Sequence changes at the interface of a minibinder for a type III secretion system chaperone

The target was a type III secretion system chaperone from Betaproteobacteria, and the binder was a 71-residue minibinder.

Target sequence: MNTLPIPTGLAELSTKIAVDLSEWATFGRVDLRVDAYPRVILRRGAAGRIEFELHLGALPRLGGEREQLLDRIMLRVTAGAPLRGAAPVLSADGEQLLLQALVRDEHGAALERALEDFLNEADYWTALLRGRV

Starting binder sequence, the first reference: STLREFVRSSPLYNRDEILALLDELEEVDDSPDADSPEGRLRRRELAMNIAGLLARNGGPEPEHFRELFRQ

The predicted pose of the binder on its target:
């Protein structure tokens, strides 16, 4: 038995991009492919809400470069994270910077809007990771 | 700390995970190597992940971010 029905926003999104609705219904997880972006992982989180995740890129392995990048990230998180819907985190092995967000409204067009906002945030953090901001 | 009290008293998504990370952060801060380059890096990594988990809950108060990123 599936743990989540298919949200109406996900069904609607599937008319615009490839979405494996059966995989969502079975595992509570599906990958989305949006043009030039890394894949976006959708998963059912605790309390039954959809979460977005995207891999922003590998972190420097050298301690000095890694520290400098983490300091820049923490500065931006402190200055603006309460106003943003998404936040960067480290992968479990510490090798990757991830972007994660909790979807608040998964109905109708709201899910697509949340995805668009998430990808805009990914552009911001990708630029930061690459030293452009 | 005010952050730990906030996390304990709030219906946060992944509260137990946040509390476990806060325990690990305290262990790093209490370590004799807390001010070493390795200790400072580990603290930064923990603080960033805690902040991310908190932000997914709709964003905690600025004082909680300041507590995480202090020093």
């Amino acid at each position: 038995m599936n743990t989540l029905p298919i949200p109406t926003g996900l069904a609607e999104l599937s008319t615009k991009i490839a979405v494996d609705l059966s995989e969502w219904a079975t595992f509570g997880r599906v990958d989305l492919r949006v043009d030039a972006y890394p894949r976006v992982i959708l998963r059912r989180g605790a309390a039954g809400r959809i979460e977005f995740e995207l891999h922003l890129g590998a972190l420097p392995r050298l301690g000095g470069e890694r520290e400098q990048l983490l300091d820049r990230i923490m500065l931006r998180v402190t200055a603006g994270a309460p106003l943003r819907g998404a936040a960067p985190v480290l992968s479990a092995d510490g090798e990757q910077l991830l972007l994660q967000a909790l979807v608040r409204d998964e109905h109708g067009a709201a899910l697509e809007r949340a995805l668009e906002d998430f990808l805009n945030e990914a552009d911001y953090w990708t630029a930061l990771l690459r030293g452009r901001v | 700390s005010t952050l730990r009290e906030f996390v304990r008293s709030s219906p946060l998504y992944n509260r137990d995970e946040i509390l476990a990370l806060l325990d690990e952060l305290e262990e790093v801060d209490d370590s004799p190597d807390a001010d070493s380059p390795e200790g400072r890096l580990r603290r930064r990594e923990l603080a960033m992940n805690i902040a991310g988990l908190l932000a997914r809950n709709g964003g905690p108060e600025p004082e909680h971010f300041r507590e995480l990123f202090r020093q």

Every structure and every outcome described here was computed; nothing was measured, so all statements about binding are predictions.

Step 1 made the change Gly52Pro in helix 3 of the binder. The variant was expected to be a weaker binder than the starting design, which stayed the reference. Gly52 had only grazed Ala87, Pro88 and Val89 of the target, so few direct contacts were at stake. With Pro52 the model could not settle on a reliable placement against the target. The likely reason lies in the helix itself: proline has no backbone N–H to offer and usually disturbs a helix when placed inside one.

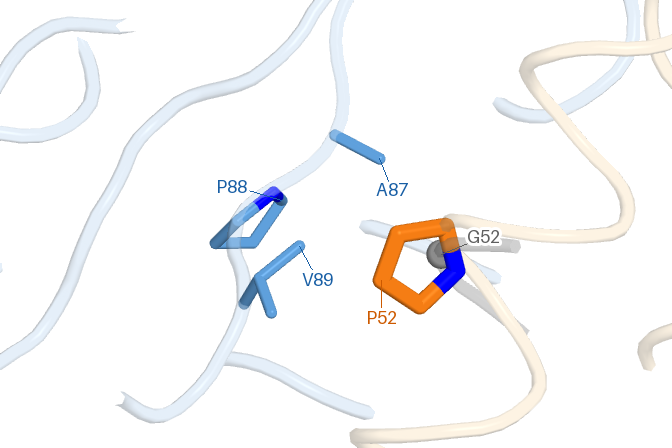
Close-up of Gly52Pro near target residues Ala87, Pro88 and Val89, with the old side chain in gray, the new one in orange and the target's residues in blue. Throughout, dashed lines are the polar contacts of just the one model drawn; the description keeps to bonds found in a majority of the models.

Step 2 made the change Arg44Lys, also in helix 3. The lysine variant was expected to be a far stronger binder, and it became the reference. Arg44 had rested against the target's Leu70, Asp71 and Met74 and formed a salt bridge with Asp71. Lys44 lay against Glu67 and Met74 and formed salt bridges with both Glu67 and Asp71. The positive charge was kept, but it now served two acidic residues instead of one, which probably accounts for part of the gain. Elsewhere, the binder's Tyr13 gained contact with the target's Leu102, and Asn49 with Val89.

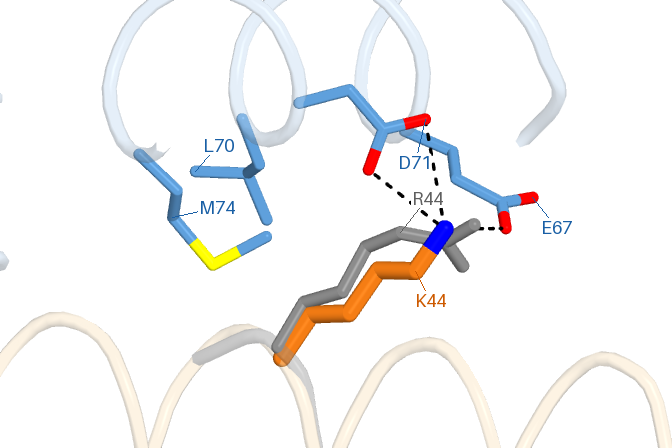
Close-up of Arg44Lys with target residues Glu67, Leu70, Asp71 and Met74.

In step 3 the change was Ala55Ile, towards the end of helix 3. The new design was expected to be a stronger binder than the reference and replaced it. Ala55 had made only slight contact with the target's Gly85 and Ala87, whereas Ile55 sat firmly against Ala87. The larger nonpolar side chain probably covered more of this small, nonpolar spot. The gain came even though the neighboring Arg56 lost its hydrogen bond to the target's Gln100.

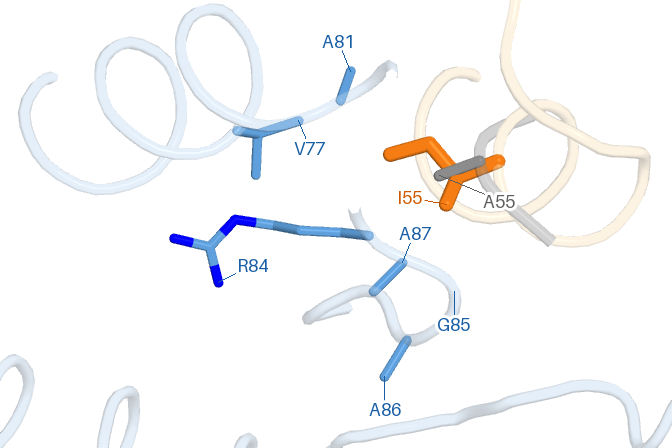
Close-up of Ala55Ile with target residues Val77, Ala81, Arg84, Gly85, Ala86 and Ala87.

Step 4 tested Arg40Trp, near the start of helix 3. This version was expected to be a weaker binder, and the reference was kept. Arg40 had formed a salt bridge with the target's Glu67; Trp40 found no lasting contact with the target at all. An uncharged aromatic ring cannot replace a positive charge beside an acidic residue, which is the probable cause. Arg56 regained its hydrogen bond to Gln100 in this model, but that did not make up the difference.

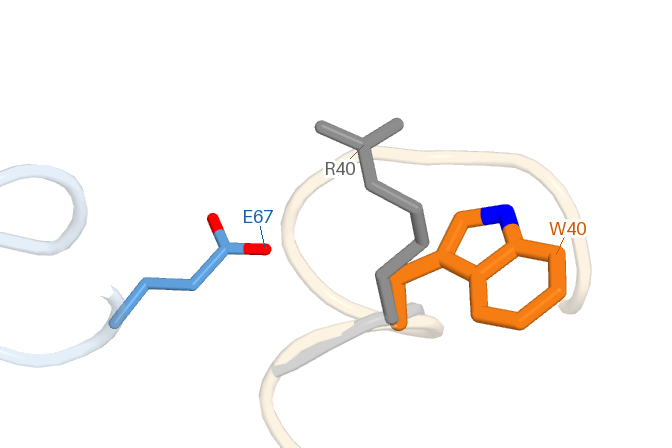
Close-up of Arg40Trp with target residue Glu67.

Step 5 turned to helix 4 with the change Phe65Trp. Here the variant was expected to bind about as well as the reference, which was retained. Phe65 had lain against the target's Val77 and Ala81, and Trp65 lay against Val77 and Thr78. One aromatic side chain had taken the place of another over much the same surface, so the near-equal result is unsurprising. Arg56 again gained its hydrogen bond to Gln100, without a visible benefit.

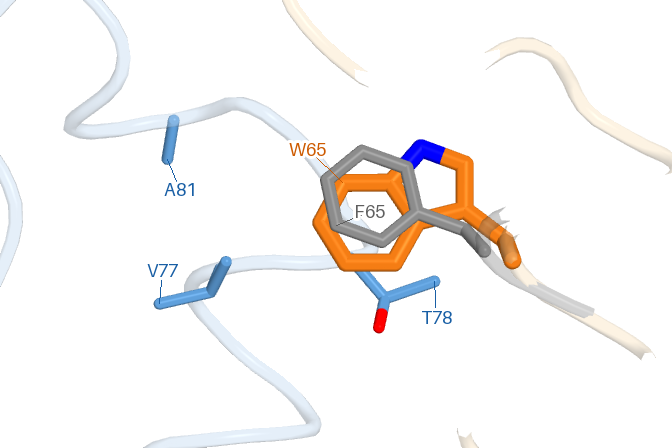
Close-up of Phe65Trp with target residues Val77, Thr78 and Ala81.

The change in step 6 was Leu41Gln, in helix 3. The glutamine variant was expected to be a much weaker binder, and the reference did not change. Leu41 had pressed against the target's Arg66 and Glu67, presumably through the carbon-rich parts of those side chains. Gln41 made only faint contact with Gly63, Arg66 and Leu70. A polar side chain that gained no hydrogen bond to the target probably paid for the loss of nonpolar contact without any return. Arg56 once more reached Gln100, and this too failed to compensate.

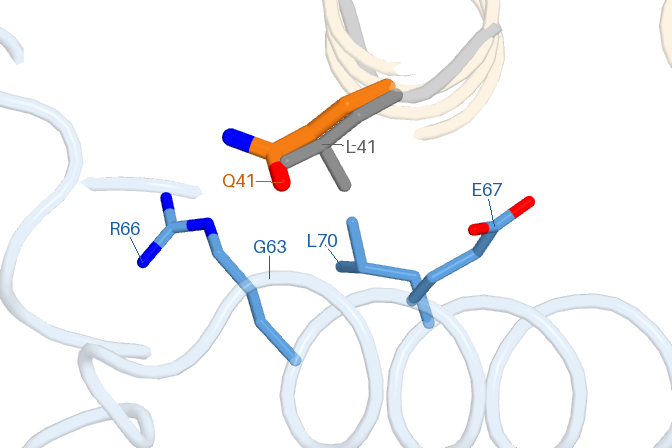
Close-up of Leu41Gln with target residues Gly63, Arg66, Glu67 and Leu70.

Step 7 changed Asn49Leu, in the middle of helix 3. Again the variant was expected to be a much weaker binder, so the reference stood. Asn49 had touched the target's Val89 and Leu90, and its side chain had made a hydrogen bond to the backbone of Leu90. Leu49 kept contact with Leu90 but could not form that bond. The loss of a polar partner for the strand's backbone is the most likely explanation. A second hydrogen bond, from the backbone of the binder's Arg56 to the target's Arg104, also disappeared.

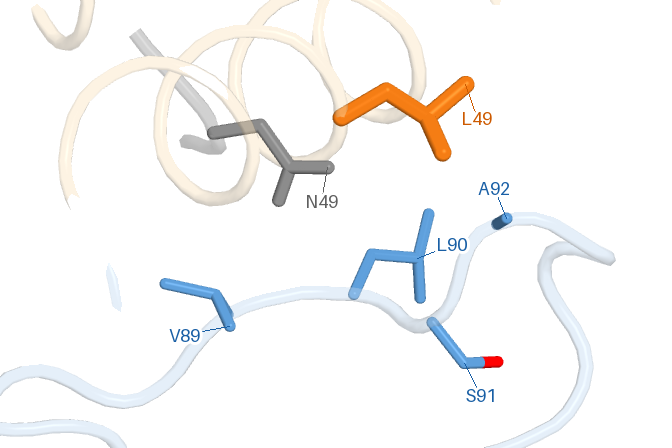
Close-up of Asn49Leu with target residues Val89, Leu90, Ser91 and Ala92.

In step 8, Phe69Thr was tried near the end of helix 4. The two designs were expected to be about equal as binders, and the reference remained. Phe69 had rested on the target's Met74, while Thr69 only skimmed Met74 and Thr78. Other binder residues shifted around Met74: Met48 and Ala51 gained contact with it and Lys44 lost contact, while Met48 also reached Leu97. These new nonpolar contacts may have offset the loss of the aromatic ring.

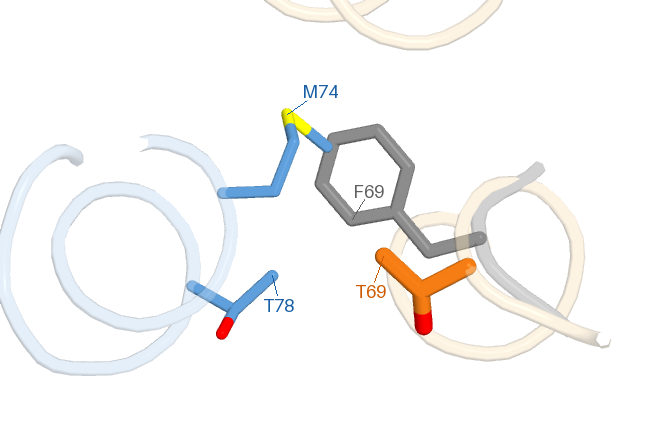
Close-up of Phe69Thr with target residues Met74 and Thr78.

Step 9 combined three changes: Asn14Phe in a loop, and Leu41Ile and Arg56Gln in helix 3. Together they were expected to give a stronger binder, which became the reference. Asn14 had made no lasting contact, whereas Phe14 lay against the target's Glu51 and Leu102. Ile41 kept the nonpolar character of Leu41 and touched Gly63 and Glu67. Arg56 gave up its salt bridge with Glu51 and its backbone hydrogen bond to Arg104; Gln56 instead made a hydrogen bond to Gln100 and sat against Gln100 and Ala101. Lys44 also gained contact with Leu70, and Met48 with Leu97. The added nonpolar contact from Phe14 may have helped, but the three changes were not tested apart, so none can be credited with the gain.

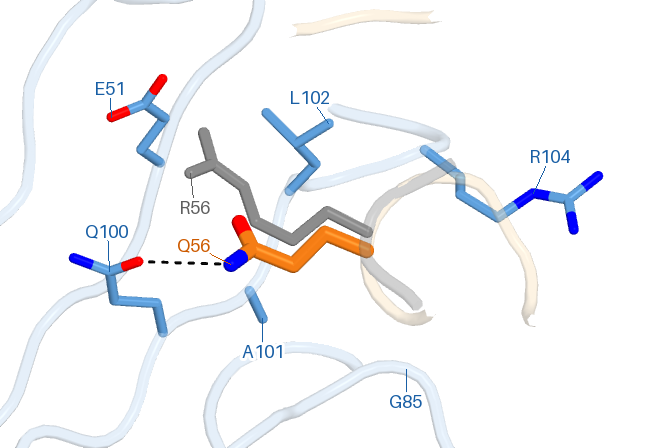
Close-up of Arg56Gln with target residues Glu51, Gly85, Gln100, Ala101, Leu102 and Arg104.

Step 10 returned to helix 4 with Phe65Val. No real difference in binding was expected, and the reference was carried forward. Phe65 had leaned on the target's Val77; the smaller Val65 leaned on Thr78 instead. Together with the tryptophan of step 5, this suggests that the position tolerates nonpolar side chains of quite different size.

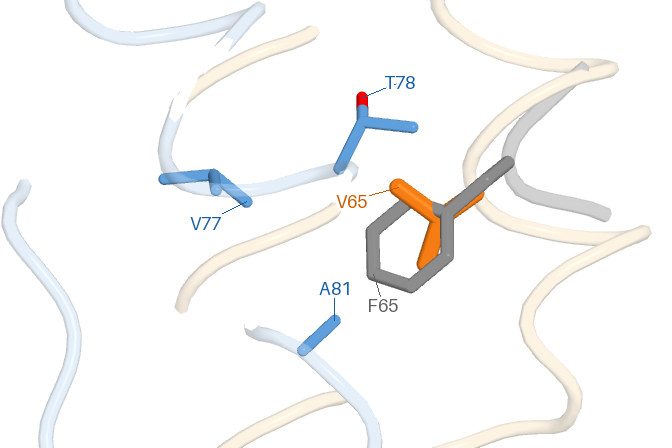
Close-up of Phe65Val with target residues Val77, Thr78 and Ala81.

Step 11 made the change Met48Ile, in helix 3. The isoleucine variant was expected to be a stronger binder and became the new reference. Met48 had been in contact with the target's Leu70, Ile73, Val89, Leu90 and Leu97. Ile48 kept Leu70, Ile73 and Leu90, gave up Val89 and Leu97, and added Met74. Both side chains are nonpolar and suit this greasy surface, but the contacts alone do not show why isoleucine came out ahead.

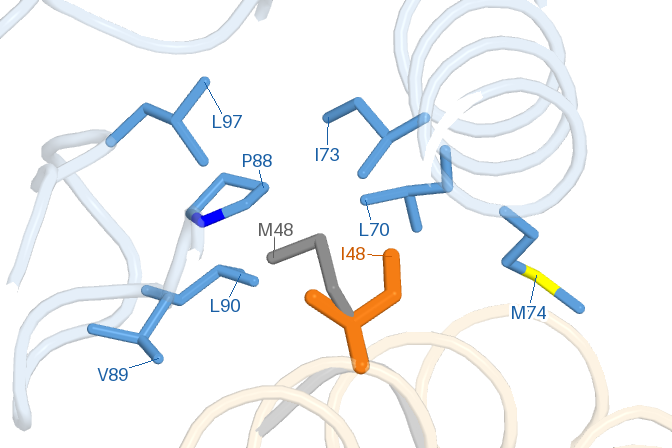
Close-up of Met48Ile with target residues Leu70, Ile73, Met74, Pro88, Val89, Leu90 and Leu97.

Step 12 changed Ala47Gly, one position earlier in the same helix. Binding was expected to be essentially unchanged, and the reference stayed in place. Neither Ala47 nor Gly47 made lasting contact with the target. Removing one small methyl group away from the interface probably had little to disturb.

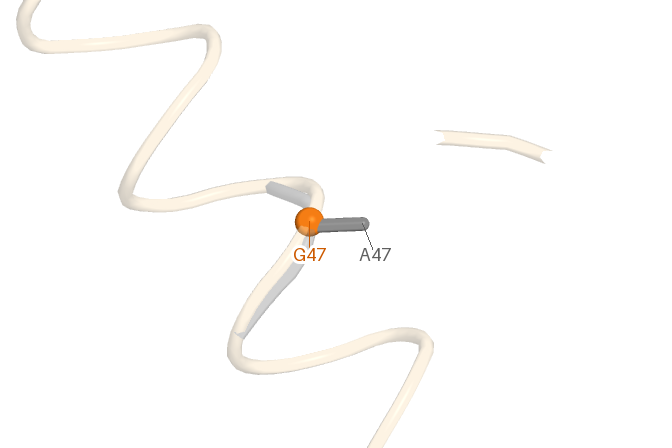
Close-up of Ala47Gly, with no target residue close enough to be drawn.

Three changes came together in step 13: Ile55Trp and Gln56Met in helix 3, and Gly58Glu in the loop that follows. The combination was expected to be a weaker binder, and the reference was kept. Trp55 made more contacts than Ile55 had, touching the target's Ala81, Pro82, Arg84, Ala86 and Ala87 and making a hydrogen bond to the backbone of Arg84. Met56 stayed against Gln100, Ala101 and Leu102 but lost the hydrogen bond that Gln56 had made to Gln100. Position 58 only brushed Arg104 before and after. Elsewhere Arg40 gained contact with Glu67, while Phe14 lost Leu102. The lost polar bond may have contributed, but the harm cannot be assigned to any one change.

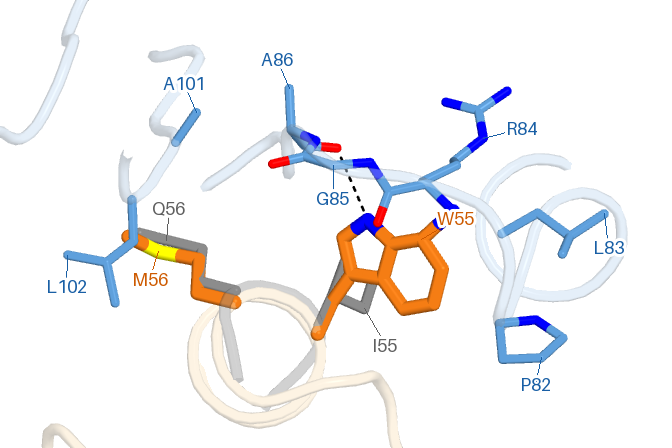
Close-up of Ile55Trp and Gln56Met with target residues Pro82, Leu83, Arg84, Gly85, Ala86, Ala101 and Leu102.

Step 14 tried Leu3Val in helix 1. Its binding was expected to match that of the reference, which was not replaced. Neither side chain made lasting contact with the target. Swapping one nonpolar residue for a slightly smaller one, away from the interface, probably left the binding surface as it was.

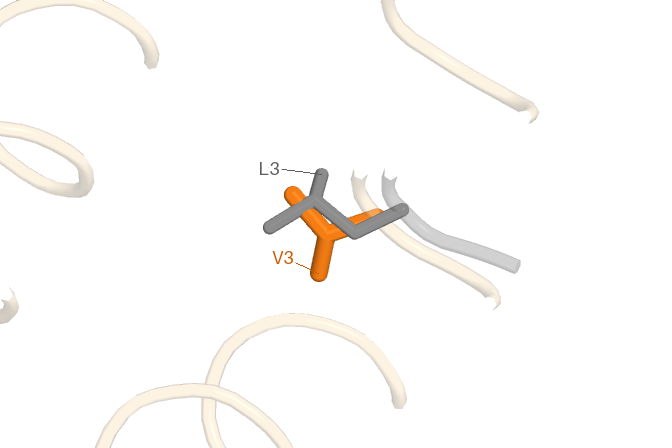
Close-up of Leu3Val, with no target residue close enough to be drawn.

The change in step 15, Glu45Lys in helix 3, reversed a charge. Even so, the variant was expected to bind about equally well, and the reference was unchanged. Glu45 had formed a salt bridge with the target's Arg66 and touched Leu70 and Leu90. Lys45 placed a like charge near Arg66, but it kept both leucines, reached Gly94 and made a hydrogen bond to that residue's backbone. The new bond may have balanced the lost salt bridge. Arg40 also gained contact with Glu67, and Ile41 with Arg66.

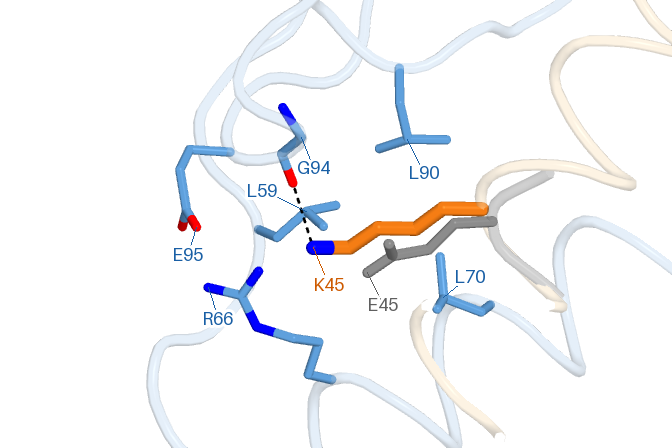
Close-up of Glu45Lys with target residues Leu59, Arg66, Leu70, Leu90, Gly94 and Glu95.

Step 16 combined Lys44Arg and Ile48Asn in helix 3 with Phe65Leu in helix 4. The result was expected to be a much weaker binder, and the reference was kept. The binder now sat differently on the target. Arg44 lost both salt bridges and only grazed Ser91, Ala92, Asp93 and Gly94. Asn48 gave up the nonpolar contacts of Ile48 for a hydrogen bond to the backbone of Leu90, and Leu65 moved from Val77 to Met74. Placing a polar residue where a nonpolar one had been buried may have upset the fit, but with three changes and a new placement the causes cannot be separated.

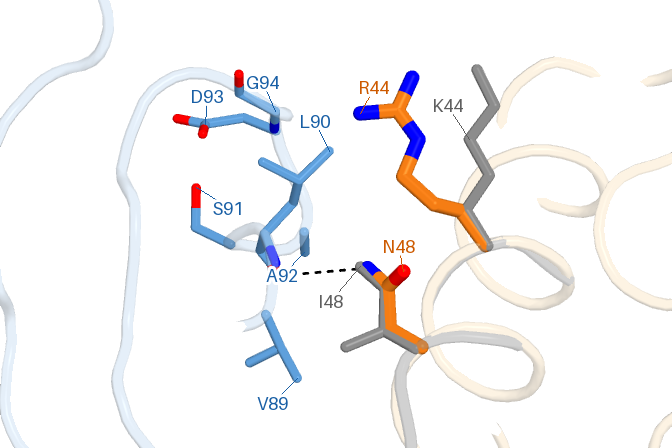
Close-up of Lys44Arg and Ile48Asn, with the old binder laid onto the new pose and target residues Val89, Leu90, Ser91, Ala92, Asp93 and Gly94.

The best design overall was therefore the one adopted at step 11. It carried Asn14Phe, Leu41Ile, Arg44Lys, Met48Ile, Ala55Ile and Arg56Gln, and was expected to be a far stronger binder than the starting design.

Best binder sequence: STLREFVRSSPLYFRDEILALLDELEEVDDSPDADSPEGRIRRKELAINIAGLLIQNGGPEPEHFRELFRQ

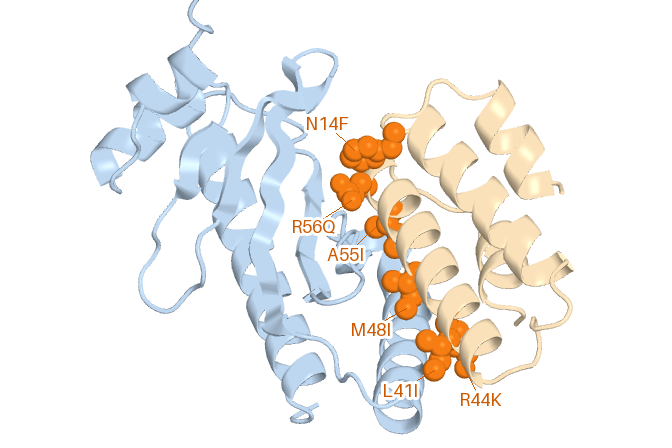
The whole final complex, with the target in pale blue, the binder in pale orange and the side chains that differ from the start as orange spheres.

Taken together, the predictions favor a binder whose helix 3 carries most of the interface. Position 44 should hold a lysine, which can serve both Glu67 and Asp71 of the target; arginine did worse at the outset, and its return came only within a losing combination. Position 40 favors a positive charge facing Glu67 over an aromatic ring. Position 41 needs a nonpolar side chain: glutamine was costly, while isoleucine was accepted only as part of a group. Position 48, over the target's Leu70, Ile73, Met74 and Leu90, favors isoleucine over methionine. Position 49 calls for asparagine, whose side chain can bond to the backbone of Leu90. Position 55 favors isoleucine over alanine against Ala87, and tryptophan there remains unproven because it was tested only alongside other changes.

Some advice is less certain. Phenylalanine at position 14 and glutamine at 56 belong to the best design, but their separate effects are unknown. Tyr13 was never varied, though in the final model it held the backbone of Ala46 and the side chain of Glu51 by hydrogen bonds. Positions 45, 65 and 69 tolerated the single changes tried, as did positions 3 and 47 away from the interface. What the predictions advise against is proline at position 52, loss of the charge at 40, a polar glutamine at 41, and a leucine at 49 that leaves the backbone of Leu90 without its partner.